Side-chain changes in a minibinder for a Bacteroidota transcriptional regulator

Our target is a transcriptional regulator from Bacteroidota: MKAASETENSKIEPTKSELEILQVLWEYGPSSVRFVNDKLNERREINYTSTLKLMQIMAEKKILKRDESAVKHIYHVTENEEKTKHHLLKKFVDAMYNGSASKLVVQLLGNGSTTKEDVEEIRNLLNKINEE

We start from this 63-residue minibinder: MKYSKEDIEKFEETYSKLLDDVVDILIKYAGDPEKASKAFERSLIPAIIATLRVIVAAKEENN

Structure prediction before any mutation:
Amino acid sequence: MKAASETENSKIEPTKSELEILQVLWEYGPSSVRFVNDKLNERREINYTSTLKLMQIMAEKKILKRDESAVKHIYHVTENEEKTKHHLLKKFVDAMYNGSASKLVVQLLGNGSTTKEDVEEIRNLLNKINEE
Amino acid sequence: MKYSKEDIEKFEETYSKLLDDVVDILIKYAGDPEKASKAFERSLIPAIIATLRVIVAAKEENN
């Protein structure tokens, strides 16, 4: 894993609305503002001007890049989808668990998110790994 | 210990789903870190189990 890439990406943290736009562009590829706006409206009401403004701001932040070679401005993501998602996962885990694997394990076992069935499955799998 | 192509593909599928879930959680629970954390923990358990199953399968094939 490249440390320089990770460091540079840590300064780009999309907001909720920016993530919604990224999801459209990840799924459908480079797209116009109209196309993105149509896709966002499948889930909630948002006018064209709001979507345009968000995408222009995202281009200014270098989260998107605008292709100005055509009459319709086509927006591209600037970073690989999986790399962006991996970065978000890392920041989420670091923020919620302060980078502590033991804190994560304690919370998984202690806050009711893990069923008895899941604990038994994990125990059984660990036993199989340790068999000689 | 070596992992088969099938085992690696199963791990990659599970990891990709976890990455998708993280994005969905950040959107759905924006501003609510407690709910976001609980949703994440529910998504993480299947990933842990899938990872352990890959390790077990690789160990049994290399036995």
């Amino acid at each position: 894993m490249k440390a320089a890439s990770e460091t540079e990406n840590s300064k780009i943290e999309p907001t909720k609305s920016e993530l919604e736009i990224l999801q459209v562009l990840w799924e459908y590829g480079p797209s116009s503002v109209r196309f993105v706006n149509d896709k966002l409206n499948e889930r909630r009401e948002i006018n064209y001007t709001s979507t345009l403004k968000l995408m222009q701001i995202m281009a200014e932040k270098k989260i998107l890049k605008r292709d100005e070679s055509a009459v319709k401005h086509i927006y591209h993501v600037t970073e690989n989808e999986e790399k962006t998602k991996h970065h978000l996962l890392k920041k989420f885990v670091d923020a919620m668990y302060n980078g502590s694997a033991s804190k994560l394990v304690v919370q998984l076992l202690g806050n009711g998110s893990t069923t008895k069935e899941d604990v038994e499955e994990i125990r059984n799998l660990l036993n199989k790994i340790n068999e000689e | 210990m070596k992992y088969s192509k099938e085992d690696i593909e199963k791990f990659e599928e599970t990891y990709s789903k976890l990455l998708d879930d993280v994005v969905d959680i950040l959107i759905k629970y924006a501003g609510d870190p407690e709910k976001a954390s609980k949703a994440f923990e529910r998504s993480l358990i299947p990933a842990i189990i899938a990872t352990l199953r890959v390790i077990v399968a690789a160990k049994e094939e290399n036995n």

Every structure and every effect on binding here comes from computation, not experiment.

1. Our first mutant changes A to Q at position 36 of the binder. The change is predicted to be tolerated, with no real gain, so the starting design remains our best so far, the incumbent. From the second helix, alanine and glutamine both rest against target F92, and the longer side chain finds no new partner.

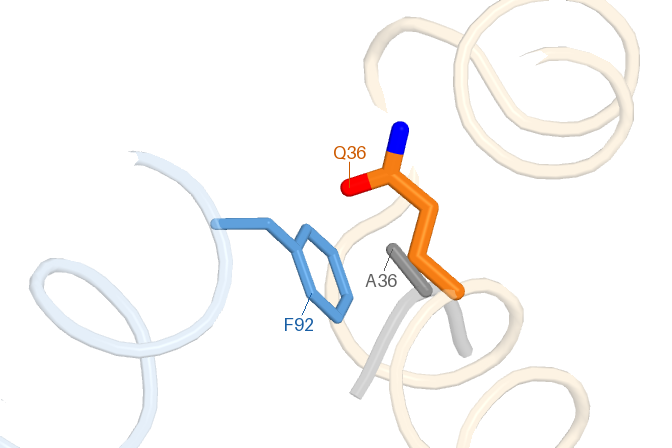
A to Q at position 36 beside target F92, with the old side chain gray, the new one orange and the target's residues blue. Throughout, dashed lines are the polar contacts of just the one model drawn; the text goes by what most predictions agree on, which may be fewer bonds.

2. Next come L to S at position 19 and L to K at position 26, both in the first helix. Predicted affinity decreases. Serine keeps target K85 but loses L89, while lysine gives up target L88 and forms a salt bridge with target E13. The new charge pair apparently cannot make up for the lost hydrophobic packing.

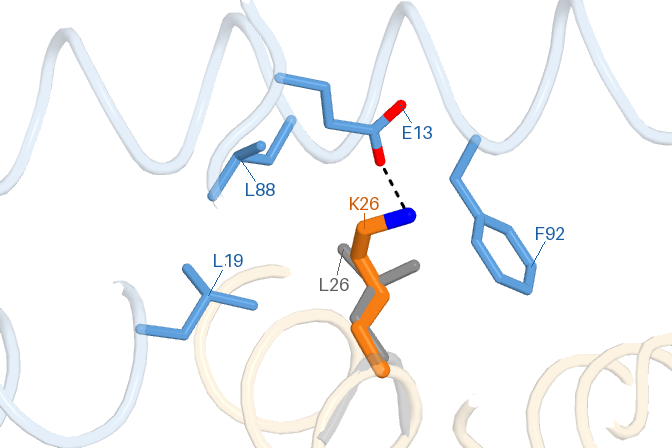
L to K at position 26, with target E13, L19, L88 and F92.

3. With I to W at position 45, the modelled interaction gets weaker. The isoleucine, midway along the second helix, fits against target L108, T114 and D118. Tryptophan keeps T114 but trades the other two for target V93 and I122, which suggests that the ring is too bulky to sit in the same place.

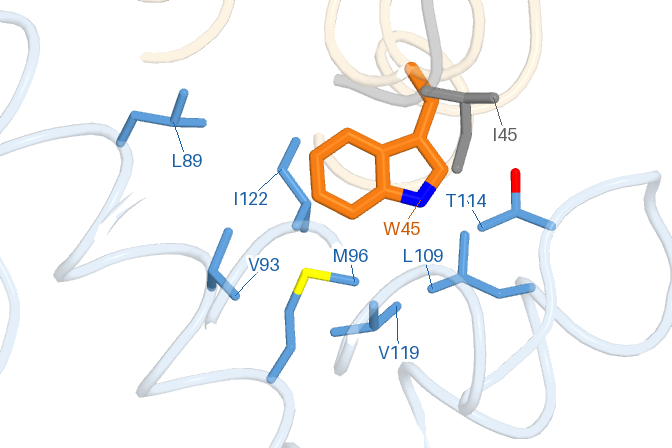
I to W at position 45, with the old binder laid onto the new pose, among target L89, V93, M96, L109, T114, V119 and I122.

4. At the same site, I to M at position 45 ranks about level with the incumbent, which stays. Methionine preserves the contacts with target L108, T114 and D118 and also reaches I122. A flexible hydrophobic chain seems able to stand in for isoleucine, though the extra contact brings no evident benefit.

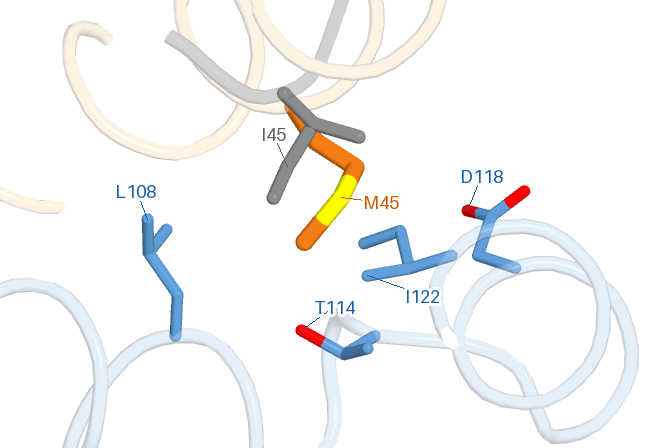
I to M at position 45, with target L108, T114, D118 and I122.

5. Now take A to G at position 36 with I to G at position 45. This pair is predicted to impair binding. The glycines hardly reach target F92 and L108, respectively, and position 45 loses target T114 and D118 altogether. Missing packing is a likely cause, and glycine may also destabilize the helix.

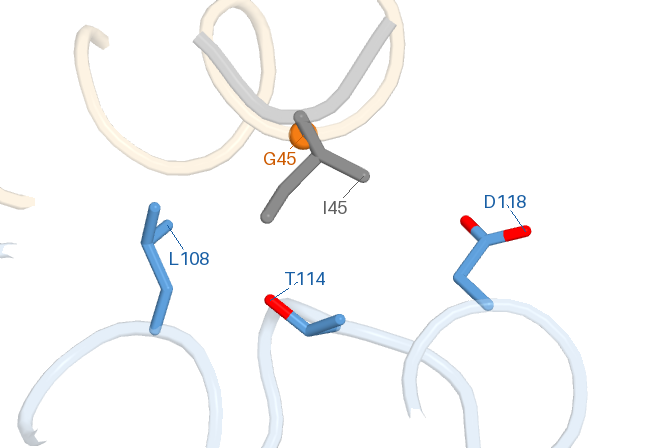
I to G at position 45, with target L108, T114 and D118.

6. This mutant combines F to K at position 40 with R to Y at position 53, and predicted affinity decreases sharply. In the incumbent, F40 lies among target L89, F92, V93 and Y97, while R53 pairs with target E121. The mutant cannot be placed reliably on the target. Putting a charge in a hydrophobic patch and removing a salt bridge could both contribute.

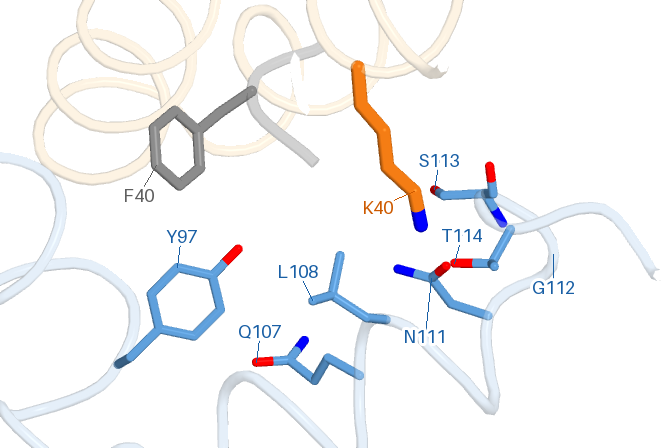
F to K at position 40, laid onto the earlier design's pose, with target Y97, Q107, L108, N111, G112, S113 and T114.

7. Changing I to R at position 49 and I to W at position 55 gives a mutant that ranks worse. Binder I49 lies against target E121 and I122, and I55 against target I129. Neither replacement holds a stable contact, so arginine gains no lasting salt bridge to E121. This stretch may prefer compact hydrophobic side chains.

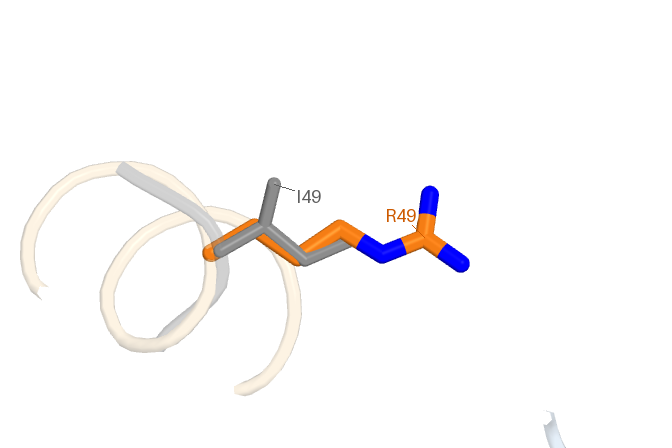
I to R at position 49, with the old binder laid onto the new pose and no target residue near enough to draw.

8. Here we have L to P at position 19 and E to R at position 41. The modelled interaction gets much weaker, and no trustworthy arrangement of the complex emerges. Proline probably disturbs the helix where leucine meets target K85 and L89. Arginine reverses the charge of a glutamate that hydrogen-bonds to target Y97, N111 and S113. Either change could be responsible.

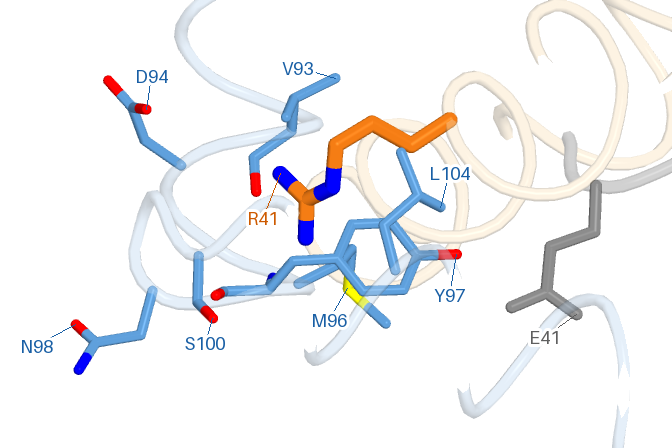
E to R at position 41, laid onto the earlier design's pose, with target V93, D94, M96, Y97, N98, S100 and L104.

9. We pair A to Q at position 36 with S to I at position 37. Predicted affinity increases, and this mutant becomes the incumbent. Position 36 stays against target F92, while position 37 exchanges a hydrogen bond to target Y97 for hydrophobic contact with M96. Because the glutamine alone is neutral, the gain probably comes from the isoleucine, perhaps helped by its neighbor.

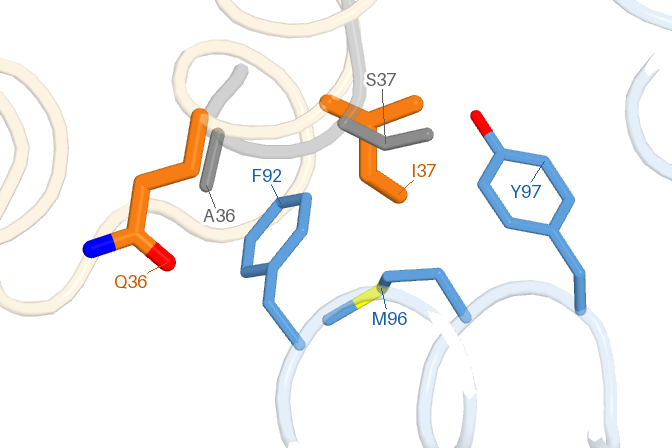
S to I at position 37 and A to Q at position 36, with target F92, M96 and Y97.

10. On that background, Q to L at position 36 plus E to L at position 41 is predicted to be damaging. Position 36 still touches target F92. Leucine at 41 contacts target M96, Q107 and L108 but cannot make glutamate's hydrogen bonds to Y97, N111 and S113. That loss may matter, as may binder L26 parting from target F92.

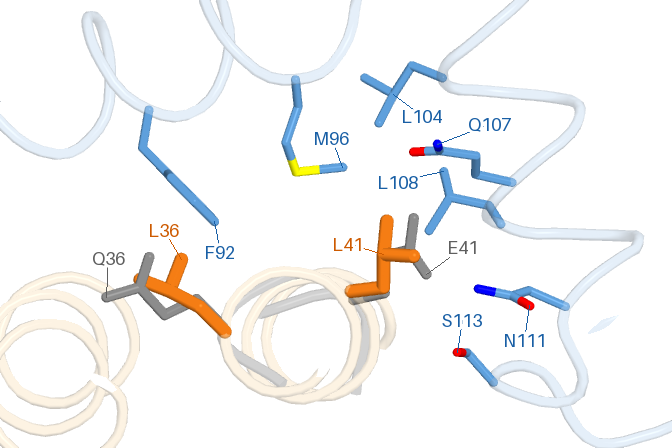
E to L at position 41 and Q to L at position 36, with target F92, M96, L104, Q107, L108, N111 and S113.

11. In the first helix, E to R at position 13 and L to F at position 18 are together predicted to improve binding, and both join the incumbent. Position 13 has no stable target contact before or after. Phenylalanine settles against target L89, which leucine only grazes, although binder V22 loses target L88. The ring's greater reach is a plausible explanation, but neither change is tested alone.

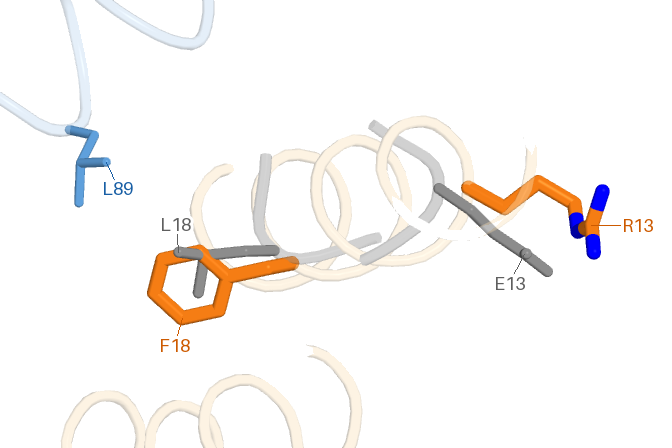
L to F at position 18 and E to R at position 13, with target L89.

12. With D to K at position 24, predicted affinity is essentially unchanged, and the incumbent keeps its aspartate. That residue hydrogen-bonds to target Q23, whereas lysine merely brushes it. This particular bond therefore seems to contribute little.

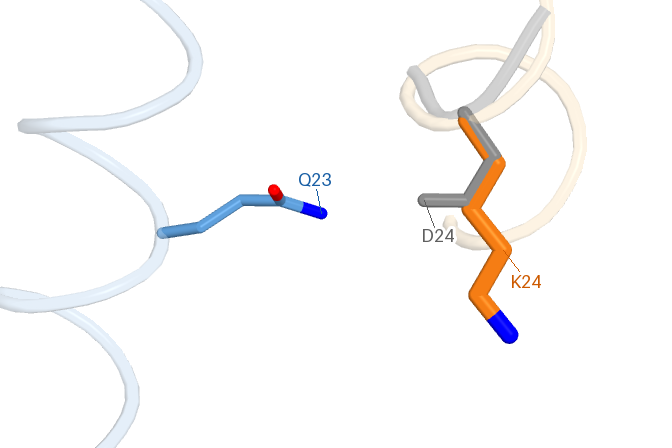
D to K at position 24, with target Q23.

13. Changing T to I at position 14 is predicted to be advantageous, and the mutant takes over as incumbent. Neither residue holds a contact with the target, so direct packing does not explain the gain. Next door, binder Y15 regains the contact with target L89 that it has in the starting design. The effect may be indirect, through the shape or stability of the first helix.

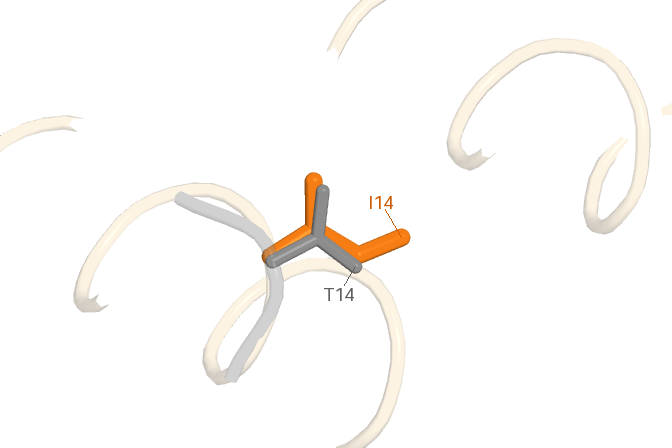
T to I at position 14, with no target residue near enough to draw.

14. Near the end of the second helix, E to K at position 61 is predicted to be tolerated, without displacing the incumbent. Neither side chain engages the target consistently, which probably explains why reversing the charge matters so little.

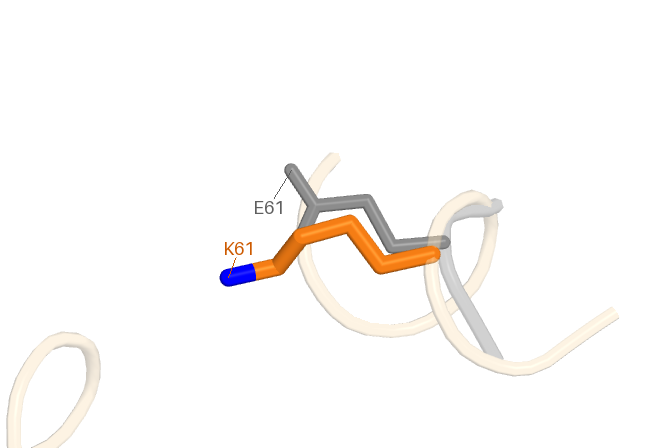
E to K at position 61, with no target residue close enough to show.

15. Consider S to K at position 16 with I to E at position 27. The mutant ranks worse. Lysine turns a hydrogen bond with target E82 into a salt bridge, and glutamate forms salt bridges with target K16 and R43. However, the glutamate also sits near the negative target E20, and binder V23 and L26 lose some packing. Repulsion and a poorer fit may outweigh the new charge pairs.

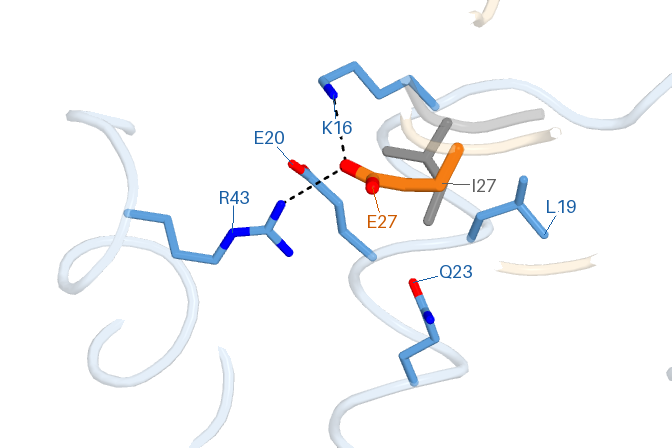
I to E at position 27, with target K16, L19, E20, Q23 and R43.

16. Together, L to Y at position 19 and K to T at position 38 are predicted to impair binding severely. Position 38 only skims target S113 either way. Tyrosine keeps target K85 and L89 and adds a hydrogen bond to H86, but binder Y15 loses its hold on both H86 and L89. The new ring may crowd out the existing one, though we cannot separate the two changes.

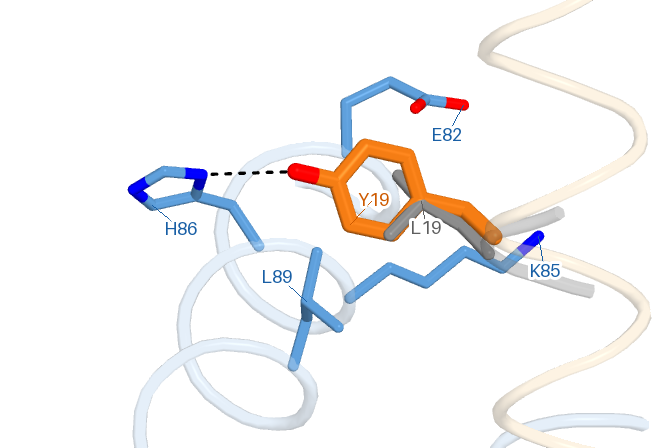
L to Y at position 19, with target E82, K85, H86 and L89.

17. With S to V at position 16 and E to D at position 41, the modelled interaction gets far weaker. Valine touches target E82 but loses serine's hydrogen bond to it. Aspartate retains target Y97 and L108 and adds a hydrogen bond to N111. The lost bond or the shorter acid may be costly, but these contacts do not explain so large a drop.

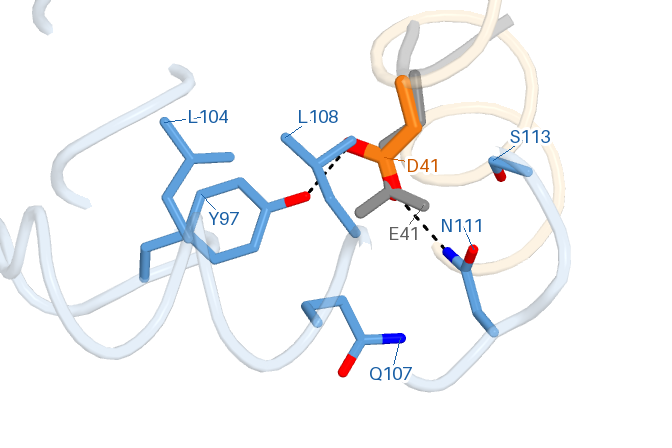
E to D at position 41, with target Y97, L104, Q107, L108, N111 and S113.

The best design overall is mutant 13, whose predicted binding is far better than the starting design's, with a confidently modelled interface. It carries E to R at position 13, T to I at position 14, L to F at position 18, A to Q at position 36 and S to I at position 37.

Here is its sequence: MKYSKEDIEKFERIYSKFLDDVVDILIKYAGDPEKQIKAFERSLIPAIIATLRVIVAAKEENN

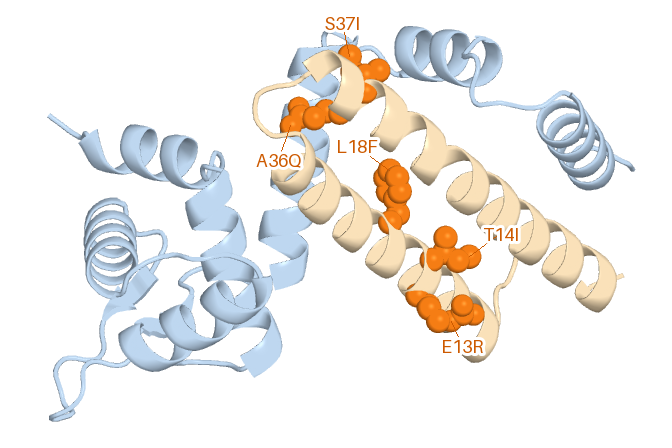
The whole final complex, with the target pale blue, the binder pale orange and the side chains that differ from the start as orange spheres.

So what does this target want? The predictions favor a long hydrophobic face spread over two helices. On the first, binder Y15, F18, L19 and V22 gather around target L89, while binder V23, L26 and I27 cover a patch that includes target L19, Q23 and W26. On the second, binder I37 meets target M96, and the binder's aromatic F40 meets target L89, F92 and Y97. The binder's aliphatic L44, I45, I49, L52, I55 and V56 then follow the target from L104 to I129. Away from direct contact, isoleucine is preferred to threonine at position 14.

The favored design also keeps polar side chains around this face. Binder Y15, S16 and E41 hydrogen-bond to target H86, E82 and Y97, respectively, binder D20 and R53 pair with target K85 and E121, and binder K59 reaches the target's backbone at I129 and E131.

The predictions leave room for lysine at binder positions 24 and 61 and for methionine at 45, but argue against tryptophan at 45. With less certainty, since those changes come in pairs, they favor leaving binder L19, F40 and E41 alone, keeping new glycines and prolines out of the helices, and avoiding charges in place of hydrophobic contacts, even where a salt bridge can form.